Interviewer: The target is a DUF86 domain-containing protein from Actinomycetota: MTRSNTELARDALEHFAVLHRHLERADLADETVADAVSMRLAAAIEALSRTGESFRTRVLGSEWRVMWATRNRIAHGYAYIDLEMIRSTVEHDVPEVERRLRAEIA

The starting nanobody, numbered sequentially along its chain, is: EVQLVESGGGLVQAGGSLGLSCSASGLTISYFAMGWYRQAPGKQREFVARITIWLFTTYADTVKGRFTISRDNAKNTVYLQMNSLKPEDTAVYYCSSDRGSGVIYWGQGTLVTVSS

Predicted structure:
């Protein structure tokens, strides 16, 4: 059975919630925390990649391509380079995506 | 060595438009939120605009609707389009880069003067 756009959006939001819980306990300077946060960030973006294109266009707009590029960099990057990108993404980008997803599925 | 170099500043009449650019070297801007700040004579440096890695934008209330920040990661360049300029916009404008918890690098600044 194919997961709906709403179910996939909730999956992404749960991954974001878990990554925030990791950061409540420790900082990204901790390598284990950085790996866990990076994995959850990539998993959230992967869940969104399985939504329909019209859903992504309406909810995420042109930002989707840059989000997908971030997932690819996580898959292929080294931790210390990804730490700076991940810190900025978690602080400045994830909250806006969470807001848009919550508004869409409320 | 990281350098952020602003350009495009100058003298413009009130109501006019001006485009600023910021070229980065020694830093790949696609890994950072980028921004613009400004400092008028005798005042503290203030936030103007930010564009994130995922291209979300934030503006100071005083410039919303008049200024537009954008980035071209392939050219390693950030832009600030300023429309409907007012004398109050007169300031030195600084490009900035952000590592999540604060501004890490600053440019040298470019002067914008808006005459009435």
């Amino acid at each position: 059975m194919t997961r709906s756009n709403t179910e996939l959006a909730r999956d992404a939001l749960e991954h974001f919630a878990v990554l925030h819980r990791h950061l409540e306990r420790a900082d990204l300077a901790d390598e284990t925390v950085a790996d866990a946060v990076s994995m959850r960030l990539a998993a959230a973006i992967e869940a969104l990649s399985r939504t329909g294109e019209s859903f992504r266009t309406r909810v995420l707009g042109s930002e989707w391509r840059v989000m997908w590029a971030t997932r690819n960099r996580i898959a292929h990057g080294y931790a210390y380079i990804d730490l700076e990108m991940i810190r900025s993404t978690v602080e400045h980008d994830v909250p806006e995506v969470e807001r848009r997803l919550r508004a869409e599925i409320a | 060595e990281v350098q952020l170099v602003e350009s495009g500043g100058g003298l413009v009449q009130a109501g006019g438009s001006l485009g600023l650019s910021c070229s980065a070297s020694g830093l790949t801007i696609s890994y950072f939120a980028m921004g613009w700040y400004r400092q008028a004579p005798g005042k503290q440096r203030e936030f103007v605009a930010r564009i994130t890695i995922w291209l979300f934008t934030t503006y100071a209330d005083t410039v919303k609707g008049r200024f537009t920040i954008s980035r071209d990661n392939a050219k390693n360049t950030v832009y600030l389009q300023m429309n409907s300029l007012k004398p109050e916009d007169t300031a030195v404008y600084y490009c900035s880069s952000d590592r999540g918890s604060g501004v890490i690098y600053w440019g040298q600044g470019t002067l914008v003067t808006v005459s009435s």

Designer: All structures and binding effects here are computed predictions, with no experimental measurements behind them.

Interviewer: Binder F32 grazes target E84 and S88. Binder W54, in CDR2, rests against target L41, I45, V66, M67, T70, T89, D93 and V97, hydrogen-bonding to T70 and, through its backbone, D93. How do you rate F32R with W54T?

Designer: Very harmful, by prediction. The variant has no reliable bound position. Threonine probably cannot fill that largely hydrophobic pocket, though F32R may share the blame.

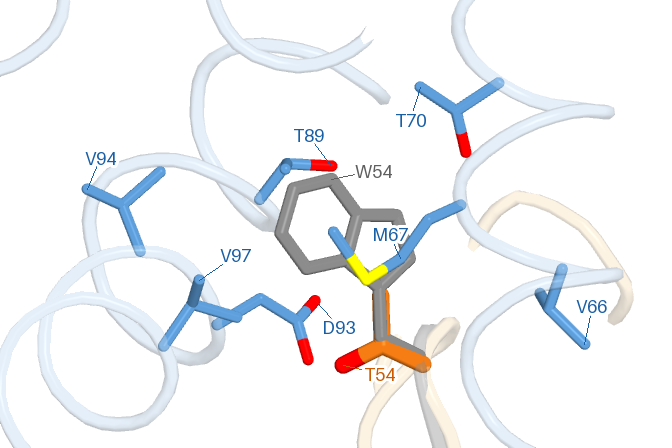
W54T overlaid on the starting pose near M67, T70 and V97, with the old side chain gray, the new one orange and target residues blue. Each close-up shows one of several predicted models, with close polar atoms joined by dashes; only those that persist from model to model count as bonds in the text.

Interviewer: Binder D98, in CDR3, lies against target H92 and hydrogen-bonds to it. Is binding enhanced by D98F together with F32S?

Designer: No, predicted binding is essentially unaltered. F98 only brushes H92, S32 brushes S88, and binder R99 comes near the like-charged target R87. The D98 side-chain bond seems dispensable here. We keep the starting design as the parent.

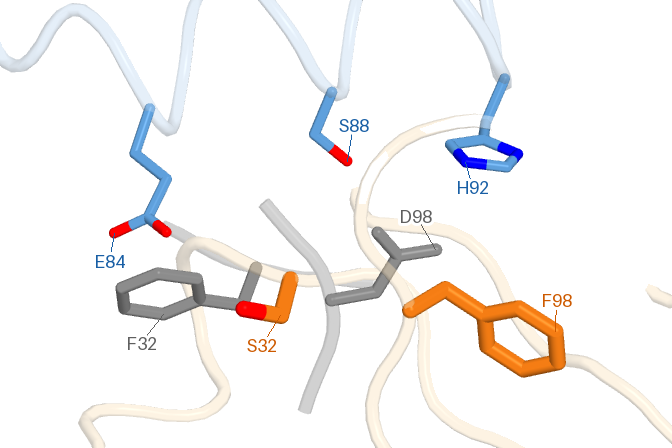
D98F and F32S with target E84, S88 and H92.

Interviewer: Binder I53, in CDR2, leans on target M85. Would I53H make binding worse or better?

Designer: Better, in the model. Histidine keeps M85, adds contact with target T70, and hydrogen-bonds to T70 and T89. Its ring nitrogens can pair with threonine hydroxyls as isoleucine cannot, which likely explains the gain. This becomes the parent.

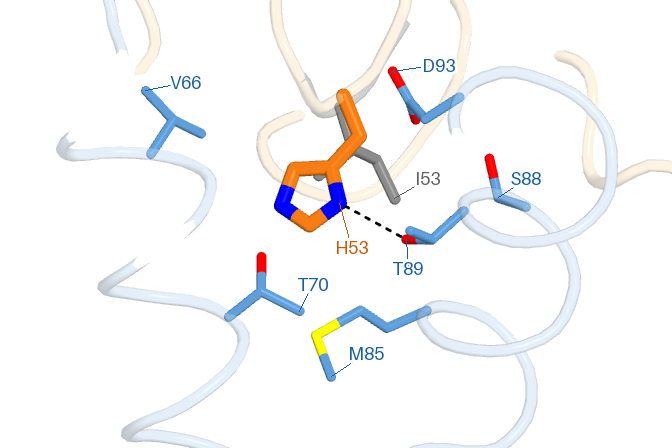
I53H with target T70, M85 and T89.

Interviewer: Back to binder W54, in its pocket and bonded to target T70. Would you expect W54F to loosen the hold?

Designer: Yes, the predicted hold loosens. Phenylalanine keeps much of the pocket and the backbone bond to D93, but loses L41, I45, V66 and the T70 hydrogen bond. The smaller ring, lacking an NH, apparently fits less well in this loop. The parent stays.

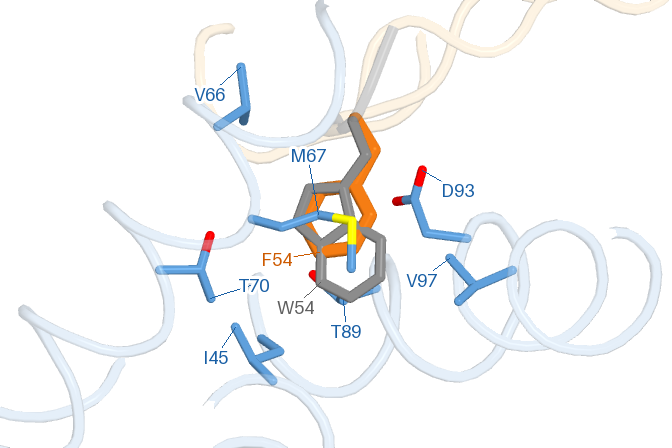
W54F with target I45, V66, M67 and T70.

Interviewer: Next door, binder L55 touches target V66. How do you rate W54F combined with L55G?

Designer: Beneficial, the predictions say. F54 now also reaches target E63 and V66, G55 skims E63 and D93, and binder H53 gains a backbone bond to D93. Only L55G separates this from the previous variant, so glycine makes the difference alongside F54, perhaps by letting the loop settle closer. Both edits join the parent.

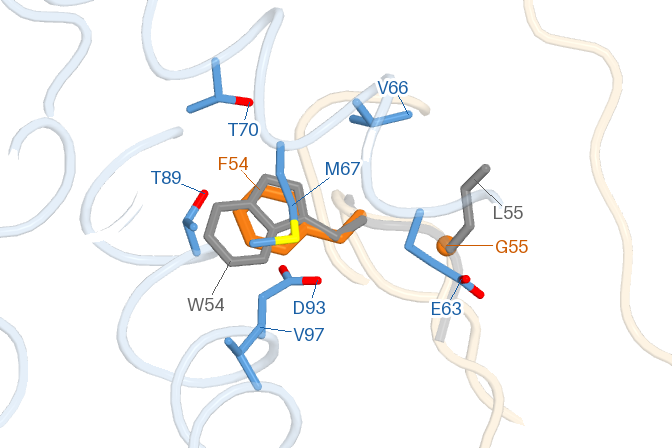
W54F and L55G with target E63, V66 and D93.

Interviewer: Binder F56 lies against target E63, D93, E96, V97 and R100. Binder D98 bonds to target H92, near the like-charged E91. Is binding enhanced by F56Y with D98L?

Designer: No, predicted binding is greatly diminished, with no dependable placement. Position 98 tolerated phenylalanine earlier, so the added hydroxyl at 56 may be crowding its site, but neither edit is isolated. We drop both.

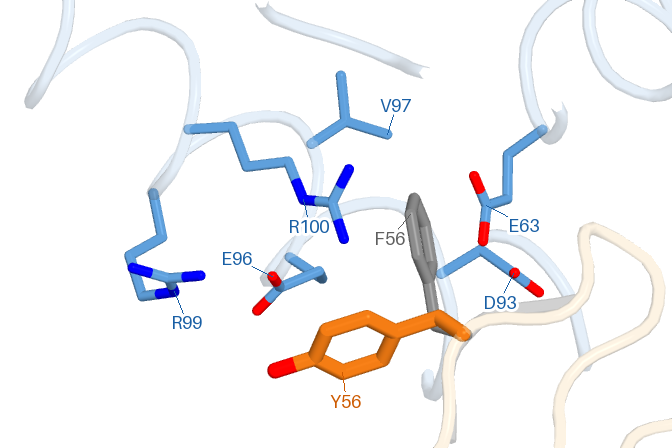
F56Y overlaid on the parent's pose near target E63, E96, V97 and R100.

Interviewer: Binder H53 bonds to target T70, T89 and D93 and touches M85, while binder F54 occupies the pocket. Would H53T with F54W be worse or better?

Designer: Far worse, as computed. Tryptophan regains L41, I45 and its T70 bond. T53 bonds to T89 and D93 but loses T70 and M85, and binder D98 leaves H92. Losing histidine may be costly, or tryptophan may suit the G55 loop poorly. The parent is unchanged.

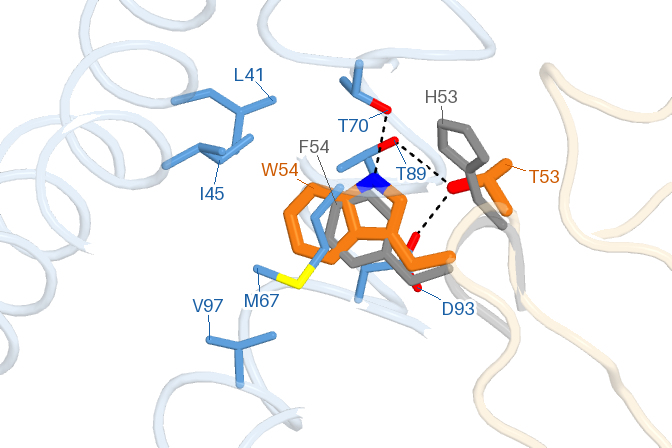
H53T and F54W with target L41, I45, T70 and T89.

Interviewer: Binder T52 sits against target H92 and hydrogen-bonds to D93, beside H53 and its bonds. Would you expect T52N with H53M to loosen the hold?

Designer: Yes, the predicted hold loosens drastically, and no convincing complex emerges. Methionine cannot reproduce histidine's side-chain bonds, and asparagine may misalign with D93. Either could be responsible, and neither is kept.

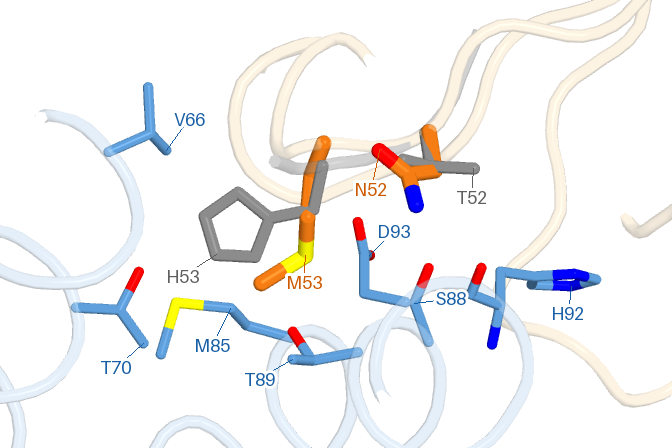
T52N and H53M overlaid on the parent's pose near target T70, T89, H92 and D93.

Interviewer: Binder A33, in CDR1, touches target H92 and makes a backbone bond to S88. How do you rate A33Y with T52P, which replaces that D93-bonding threonine?

Designer: Strongly harmful, by prediction. Both new residues touch H92, but the bonds from 33 to S88 and from 52 to D93 disappear. Tyrosine's bulk may push the backbone away, and proline has no hydrogen-bond donor. We stay with the parent.

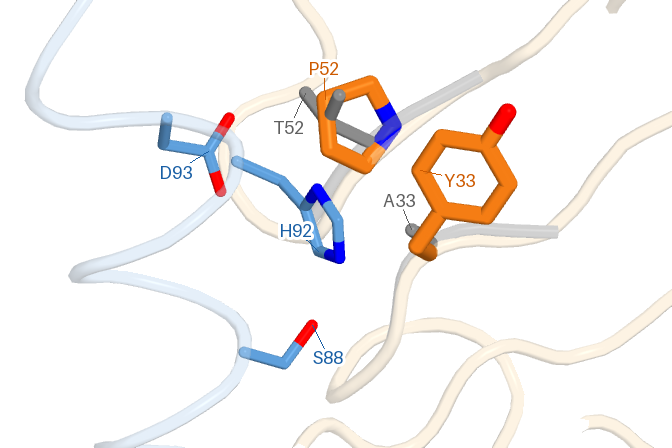
A33Y and T52P with target S88, H92 and D93.

Interviewer: Binder R50, in CDR2, only grazes target H92, while H53 bonds to T70, T89 and D93. Is binding enhanced by R50N with H53W?

Designer: No, it is diminished in the model. N50 makes no lasting contact. W53 bonds to T70 and touches V66, but gives up T89, D93 and M85. The backbone bond to S88 shifts from binder A33 to Y31, suggesting that the fit is displaced, possibly by the larger ring. Neither edit carries forward.

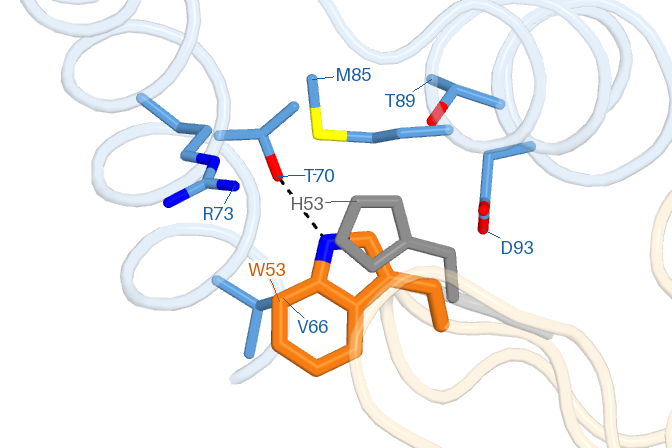
H53W with target V66, T70, M85 and T89.

Interviewer: In CDR1, binder Y31 rests on target R73 and M85, and binder F32 now rests on E84 and M85. Would Y31N with F32Y be worse or better?

Designer: Better, the predictions say. N31 hydrogen-bonds to R73 and keeps M85. Y32 retains the ring contacts and also touches and hydrogen-bonds to D82, in a target loop. Polar groups plausibly suit this charged patch, though the credit cannot be divided. This is the new parent.

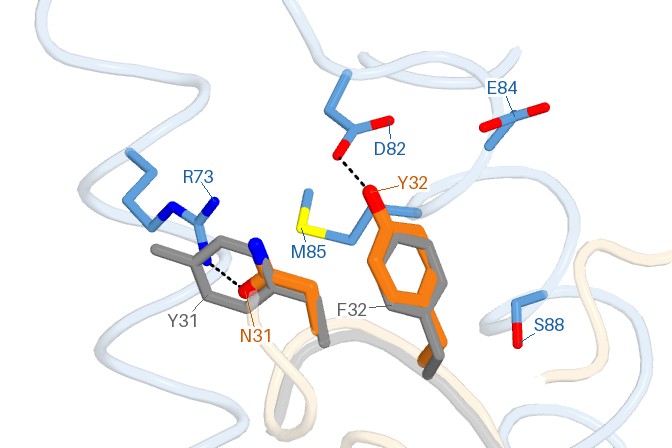
Y31N and F32Y with target R73, D82, E84 and M85.

Interviewer: Binder Y32 has that D82 bond, and binder R99, in CDR3, forms a salt bridge with target E84. Would you expect Y32R with R99H to loosen the hold?

Designer: Yes, it is predicted to loosen. R32 forms salt bridges with D82 and E84 but leaves M85, and H99 bonds to E84 without a salt bridge. The bonds from binder N31 to R73 and from binder S101's backbone to E91 vanish. The new charge pairs apparently do not repay those losses, so the parent stands.

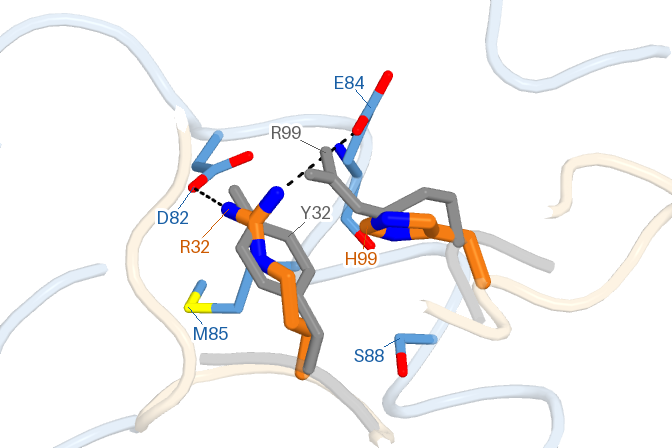
Y32R and R99H with target D82, E84 and M85.

Interviewer: Binder F54 touches target M67, T70, T89, D93 and V97, and R99 pairs with E84. How do you rate F54I with R99Y?

Designer: Very harmful, as computed, leaving no trustworthy pose. Branched isoleucine may fill the pocket poorly, and tyrosine lacks the charge to pair with E84. Their shares are unclear, and both are dropped.

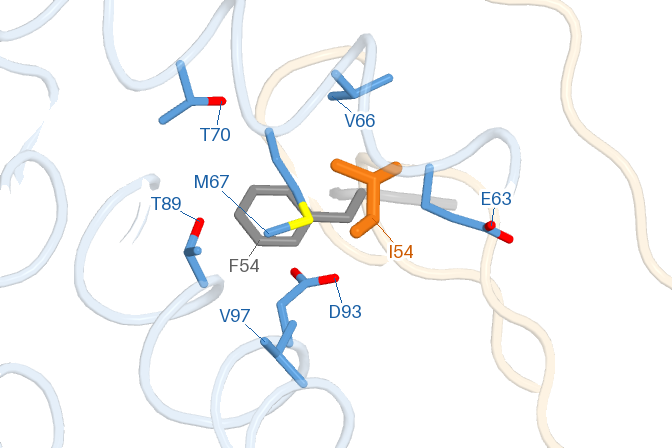
F54I overlaid on the parent's pose near target M67, T70, T89 and V97.

Interviewer: Is binding enhanced by R99G alone, at that same E84 salt bridge?

Designer: No, predicted binding is diminished. G99 makes a backbone bond to target H92, but the E84 contact goes, as does binder S101's bond to E91. This single edit supports a role for arginine, probably in both pairing charges and positioning CDR3. The parent keeps R99.

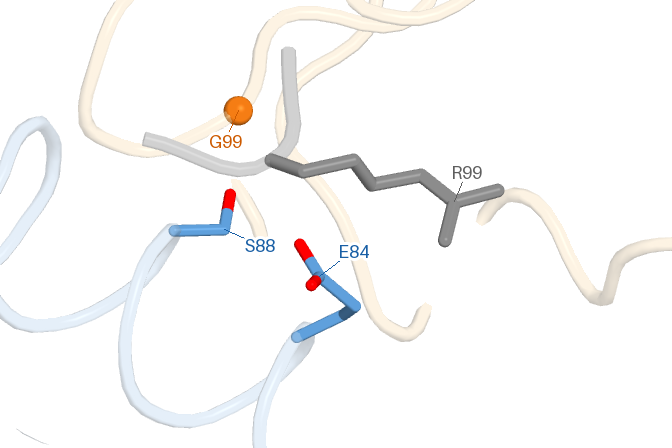
R99G with target E84 and S88.

Interviewer: Binder R50 and T52 both now lie against target H92, and T52 touches and bonds to D93. Would R50H with T52D be worse or better?

Designer: Much worse in the model, which cannot place the binder with confidence. Aspartate beside D93 would likely be repelled, although R50H may contribute. We keep neither.

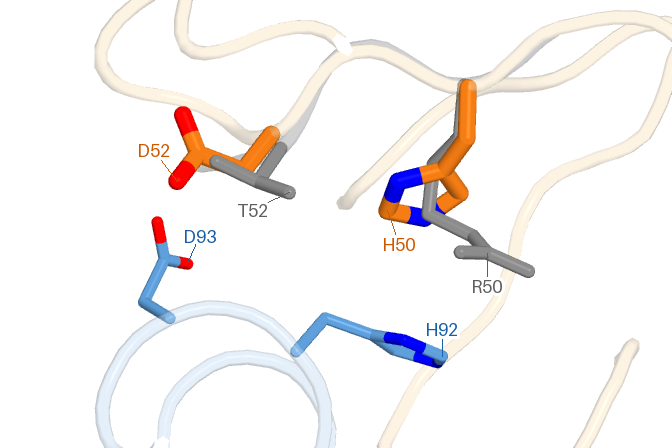
R50H and T52D overlaid on the parent's pose near target H92 and D93.

Interviewer: Would you expect R50P alone, at that H92 contact, to loosen the hold?

Designer: Yes, the predicted hold loosens severely, with no credible pose. One modest contact hardly explains that, especially as the R50N variant still docked. Proline may distort the strand leading into CDR2. The parent stays.

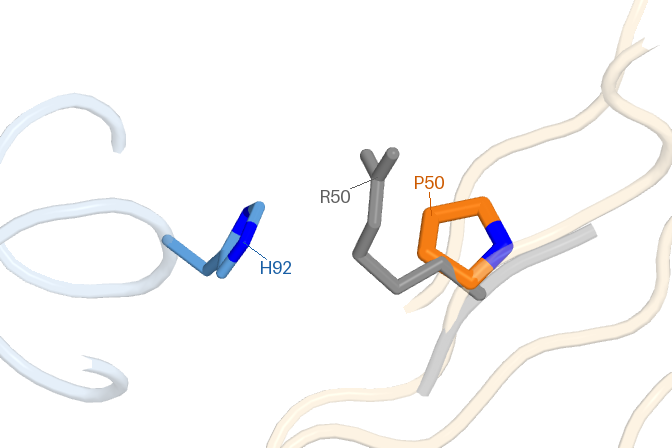
R50P overlaid on the parent's pose near target H92.

Interviewer: Which design comes out best?

Designer: The one carrying Y31N, F32Y, I53H, W54F and L55G. It is predicted to bind far better than the start, with a confidently modelled interface. Its sequence is: EVQLVESGGGLVQAGGSLGLSCSASGLTISNYAMGWYRQAPGKQREFVARITHFGFTTYADTVKGRFTISRDNAKNTVYLQMNSLKPEDTAVYYCSSDRGSGVIYWGQGTLVTVSS

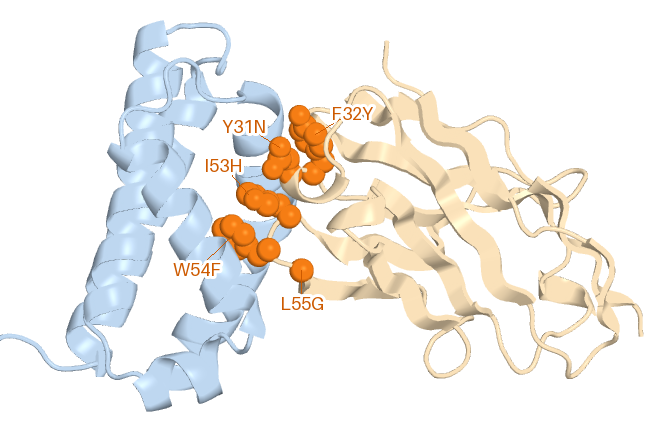
The final complex, with the target pale blue, the binder pale orange and the changed side chains as orange spheres.

Interviewer: What does this target want from a binder?

Designer: The predictions favor a CDR2 fitted closely to the target's helices. That means an aromatic ring at binder 54 against target M67, T70, T89 and V97, with phenylalanine favored when glycine follows it. Histidine at 53 bridges T70 and T89, threonine at 52 bonds to D93, and phenylalanine at 56 covers the patch around E96 and R100.

Around that core, they favor binder N31 and Y32 bonding to target R73 and D82, a small A33 whose backbone reaches S88, and R99 paired with E84. Binder D98 appears less critical.

They disfavor proline at 50 and glycine at 99. On the less certain evidence of paired edits, also avoid nonaromatic residues at 54, tyrosine at 56, bulk at 33, and replacing T52 or H53. Judge each edit with its neighbors, since W54F weakens predicted binding alone yet strengthens it together with L55G.